# Reshaping a minibinder for ClpS, swap by swap

The target is the ATP-dependent Clp protease adapter protein ClpS from Micrococcales: MAQQRTQPTRTAVTGPTAPETTPEGGLGLLERPQEQTPWRVLVWNDPVNLMSYVTWVFRTHFGHSQAQAHRLMLQVHEDGRAVVFTGSREEAERHTAAMHGYGLWATFEKDGE

The starting binder is a 65-residue miniprotein: QHYTDMEYVMIALDVLAEEKPGLSGPEIQELMKNDPEETERVLLKRLDDPEFVERILKAFKNQLQ

The site centres on a helical stretch of the target carrying S52, Y53, T55, W56 and R59, with loop residues N49 and L50 just before it and Y102 nearby. The binder's first helix lies against that stretch, while its second reaches the loop, Y53 and Y102.

All structures and outcomes here are computed, and none has been confirmed by experiment. Each design is made from, and compared with, the best so far: the incumbent.

## 1. Position 25

Swapping G to L at position 25 is predicted to weaken binding. In the incumbent, this glycine in the second helix hydrogen-bonds to target Y53 through its backbone. The variant cannot be placed reliably on the target, but a plausible reading is that such a close approach leaves little room for a side chain.

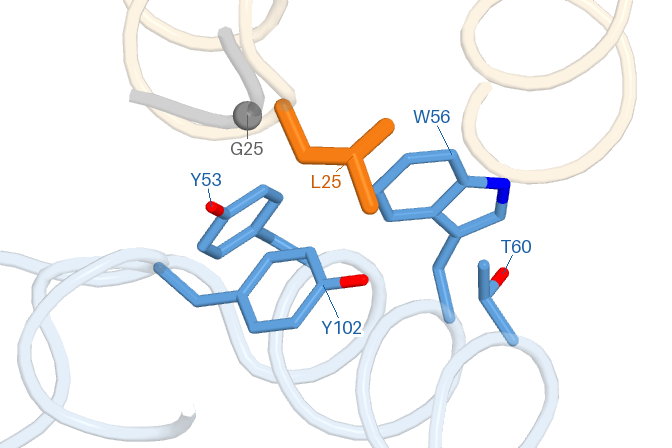
G to L at position 25, overlaid on the incumbent's pose, with the old residue gray, the new orange, and target Y53, W56, T60 and Y102 blue. Here and below, any dashes link polar atoms that lie close in one sampled model; the description keeps to bonds found in a majority of the models.

## 2. Positions 6, 13 and 26

This design combines M to N at position 6, L to M at position 13 and P to M at position 26. Computed binding goes down. Originally, binder M6 rests on target S52, L13 on Y53 and W56, and P26 on Y102. No trustworthy arrangement emerges for the variant, and any of the swaps could be responsible.

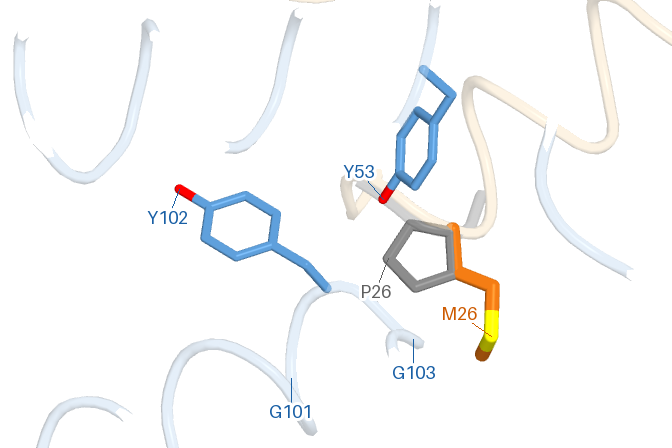
P to M at position 26, overlaid on the incumbent's pose near target Y53, G101, Y102 and G103.

## 3. Position 14

With D to T at position 14, predicted affinity decreases. The aspartate hydrogen-bonds to target W56 and forms a salt bridge with target R59. Threonine's contacts are uncertain, but a neutral side chain cannot replace that charge pairing, which probably accounts for the loss.

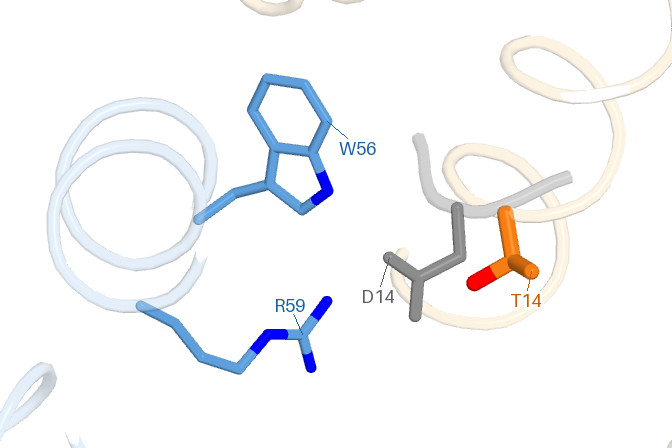
D to T at position 14, overlaid on the incumbent's pose beside target W56 and R59.

## 4. Position 13

Changing L to I at position 13 is predicted to impair binding. Leucine lies against the rings of target Y53 and W56, whereas the variant has no dependable placement. Isoleucine is just as large but branches closer to the backbone, so shape is the likelier problem.

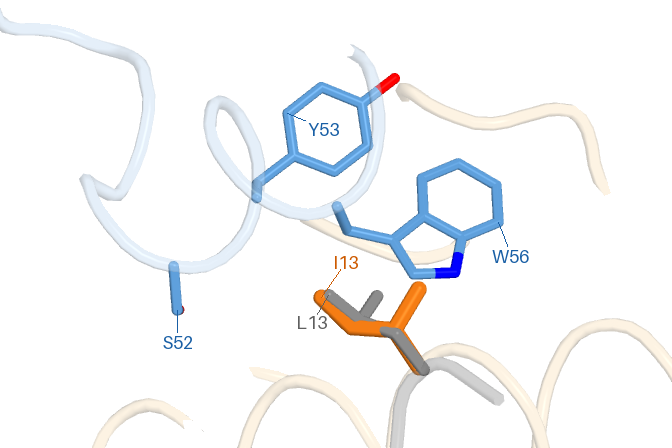
L to I at position 13, with target S52, Y53 and W56.

## 5. Position 29

Predicted binding is weaker after Q to R at position 29. The glutamine hydrogen-bonds to target N49 and the backbone of L50 while leaning on Y53. Where arginine would sit is unclear. It is longer, and its side chain cannot accept hydrogen bonds, so it may be unable to reproduce the amide's fit.

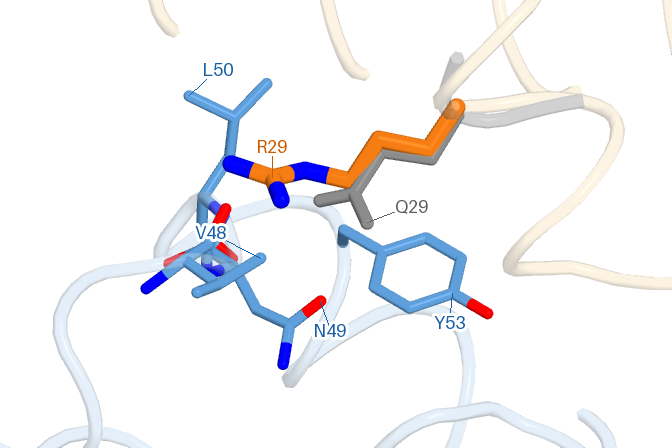
Q to R at position 29, overlaid on the incumbent's pose with target V48, N49, L50 and Y53.

## 6. Position 25

The swap G to I at position 25 lowers predicted affinity. As with leucine, no reliable complex replaces the one in which glycine's backbone meets target Y53. Both results suggest crowding, and the starting binder remains the incumbent.

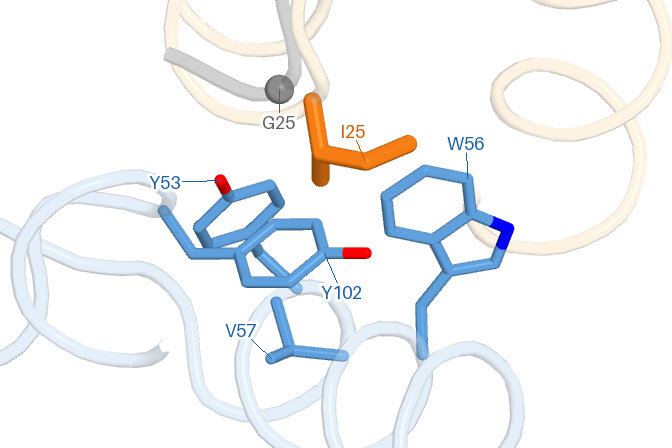
G to I at position 25, overlaid on the incumbent's pose among target Y53, W56, V57 and Y102.

## 7. Position 33

With K to L at position 33, computed binding goes up sharply. Lysine touches target L50 and hydrogen-bonds to the backbone of target V48. Leucine gives up that bond and keeps the L50 contact. Pairing two nonpolar side chains may be worth more than the bond, since it avoids drawing a charge away from water. This design becomes the incumbent.

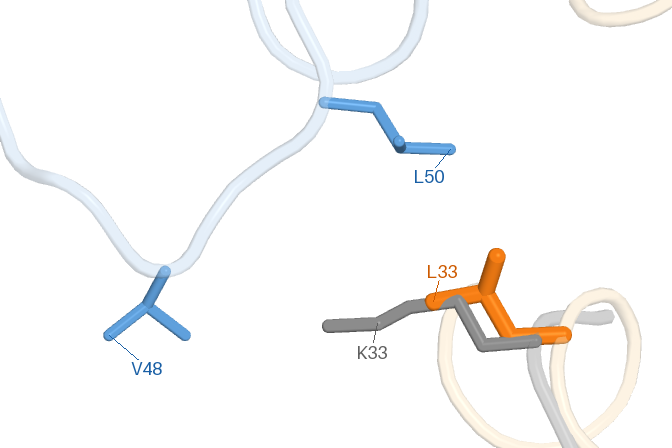
K to L at position 33, with target V48 and L50.

## 8. Positions 10, 25 and 63

Here M to L at position 10 joins G to P at position 25 and Q to E at position 63, and predicted affinity decreases. Binder L10 keeps methionine's contacts with target T55 and W56 but loses R59. Glycine only grazes target Y53 and Y102 in the incumbent, while proline presses on both and on W56. Binder E63 turns a faint contact with target Q66 into a hydrogen bond to its backbone.

Given the earlier swaps at position 25, proline is the natural suspect, though this design does not isolate it.

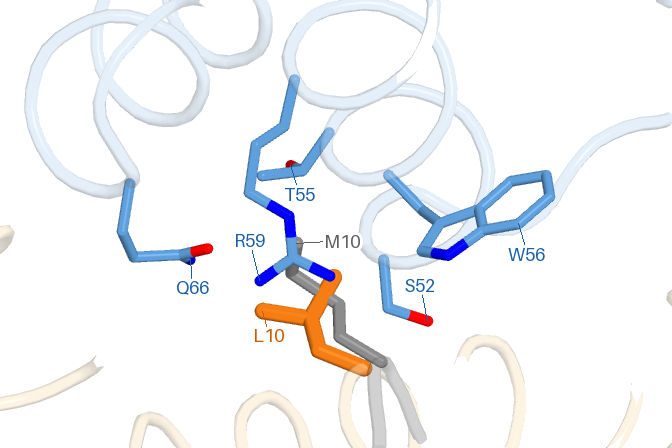
M to L at position 10, with target S52, T55, W56, R59 and Q66.

## 9. Positions 9, 10 and 48

Together, V to I at position 9, M to L at position 10 and D to G at position 48 are predicted to strengthen binding greatly. Binder I9 sits on target S52 as valine did, and L10 keeps target T55 and W56 while trading R59 for Q66. Binder position 48, in a loop, has no lasting target contact before or after.

Elsewhere, binder Q63 gains a hydrogen bond to target S52, and binder L13 loses its contact with Y53. The binder may be settling differently, but no single swap can claim the gain. All three pass into the new incumbent.

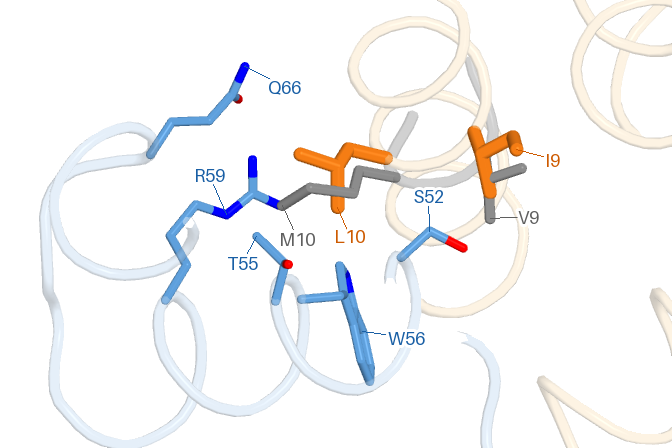
M to L at position 10 and V to I at position 9, with target S52, T55, W56, R59 and Q66.

## 10. Position 28

Trimming I to V at position 28 leaves predicted binding about the same. Isoleucine only brushes target W56, and valine makes no consistent contact, so there seems to be little to lose. The incumbent keeps I28.

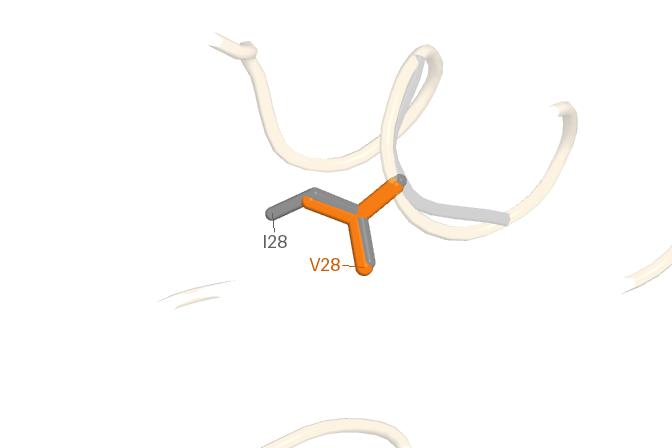
I to V at position 28, with the old binder overlaid on the new pose and no target residue near enough to draw.

## 11. Position 63

Computed binding holds roughly steady with Q to N at position 63, in the fourth helix. Glutamine rests on target L50 and hydrogen-bonds to S52. The shorter asparagine loses the bond and hardly reaches L50, but binder L64 now meets that residue, perhaps compensating. The swap is not kept.

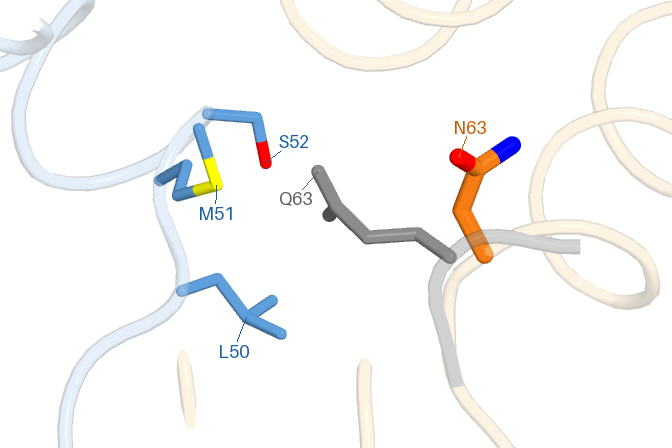
Q to N at position 63, with target L50, M51 and S52.

## 12. Position 9

After I to A at position 9, predicted affinity is essentially unchanged. Alanine retains only a trace of the contact with target S52, while binder M6 picks up target T55 and binder L13 regains Y53. Bulk at position 9 appears dispensable, possibly because neighbours take up the slack. The incumbent stays.

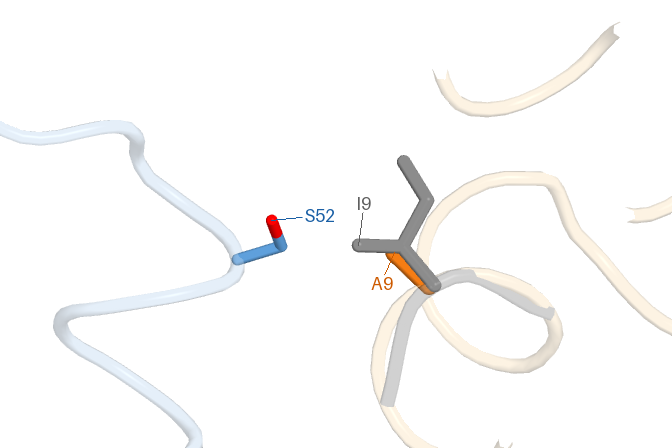
I to A at position 9, with target S52.

## 13. Position 63

On its own, Q to E at position 63 is predicted to improve binding. Glutamate keeps the contact with target L50 and the hydrogen bond to S52, then nestles against S52 and adds hydrogen bonds to the backbone of M51 and S52. Those residues begin a helix, where exposed backbone NH groups tend to welcome a negative charge, a likely reason for the gain.

Binder M6 also gains target T55, and binder L64 gains L50. This becomes the incumbent, showing that a swap from an unsuccessful combination (design 8) can help in another setting.

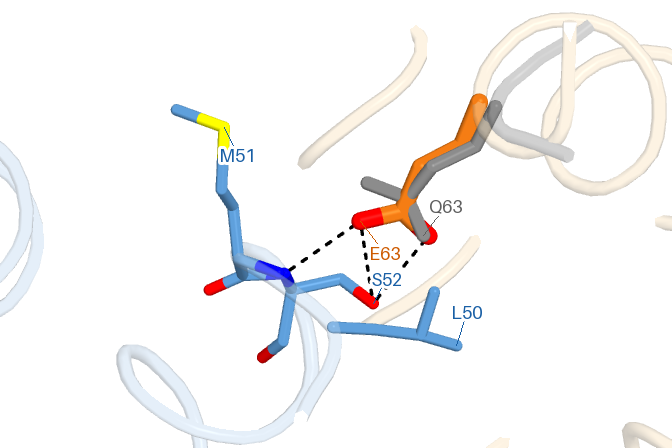
Q to E at position 63, with target L50, M51 and S52.

## 14. Positions 14, 17 and 63

Combining D to A at position 14, A to V at position 17 and E to A at position 63 makes predicted binding far weaker. The variant has no credible docked position. Alanine cannot supply D14's bonds to target W56 and R59, or E63's to M51 and S52, and valine may crowd W56 where A17 rested. Losing both carboxylates is a plausible cause, though the effects cannot be separated.

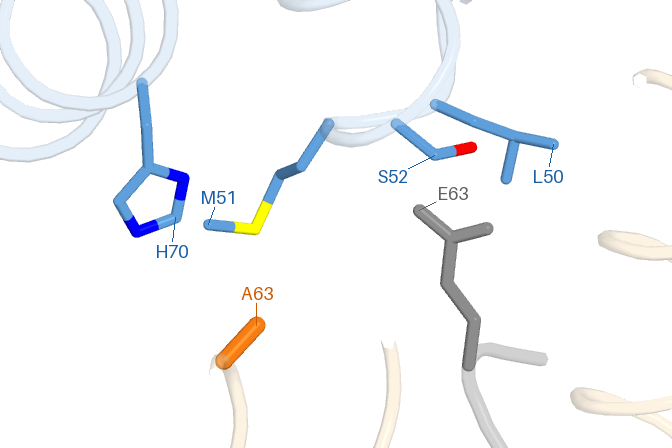
E to A at position 63, overlaid on the incumbent's pose with target L50, M51, S52 and H70.

## 15. Positions 9, 33 and 63

This design carries I to M at position 9, L to F at position 33 and E to I at position 63. Computed binding goes down. Binder M9 still meets target S52 and F33 still meets L50, but I63 loses glutamate's hydrogen bonds and only skims L50. Binder M6 and F60 lose target T55 and L50 respectively, while L13 regains Y53. The missing glutamate is the most evident explanation, although the other swaps may contribute.

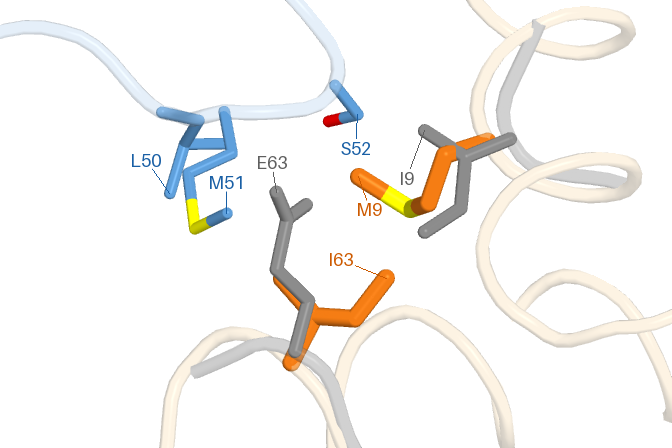
E to I at position 63 and I to M at position 9, with target L50, M51 and S52.

## 16. Position 13

Swapping L to Y at position 13 makes little difference to predicted binding. Leucine contacts target W56. Tyrosine also lies against S52 and Y53, hydrogen-bonding to S52 and the backbone of Y53. These richer contacts do not explain the flat result, and the incumbent keeps leucine.

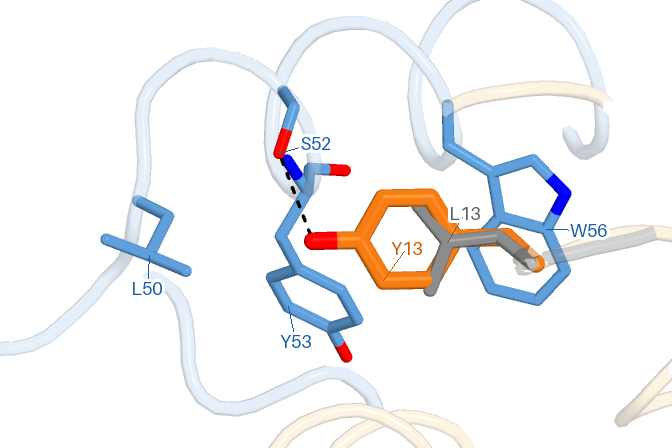
L to Y at position 13, with target L50, S52, Y53 and W56.

## The resulting binder

Design 13 is the best overall, with a confidently modelled interface and far stronger predicted binding than the start. It carries V to I at position 9, M to L at position 10, K to L at position 33, D to G at position 48 and Q to E at position 63.

Its sequence is: QHYTDMEYILIALDVLAEEKPGLSGPEIQELMLNDPEETERVLLKRLGDPEFVERILKAFKNELQ

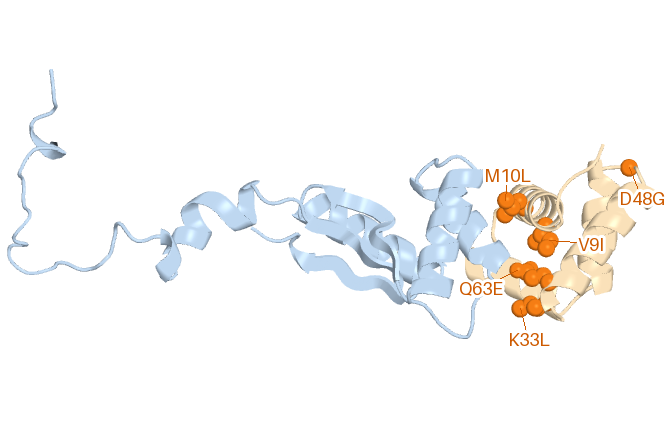
The whole final complex, with the target pale blue, the binder pale orange and the side chains that differ from the start as orange spheres.

## What ClpS wants from a binder

The predictions favor nonpolar packing around target L50 and W56, supported by well-placed polar groups. Binder L33, F60 and L64 gather around L50, with leucine much preferred to lysine at position 33. Binder L10, L13 and A17 cover W56.

They also favor carboxylates at two positions: binder D14, facing target W56 and R59, and binder E63, facing the backbone of M51 and S52. Binder Q29 supplies an amide suited to the target loop.

Positions 9 and 28 tolerate smaller side chains, and position 13 accepts tyrosine. The predictions argue against replacing binder G25 with anything bulky, putting isoleucine at position 13 or arginine at position 29, and removing either carboxylate.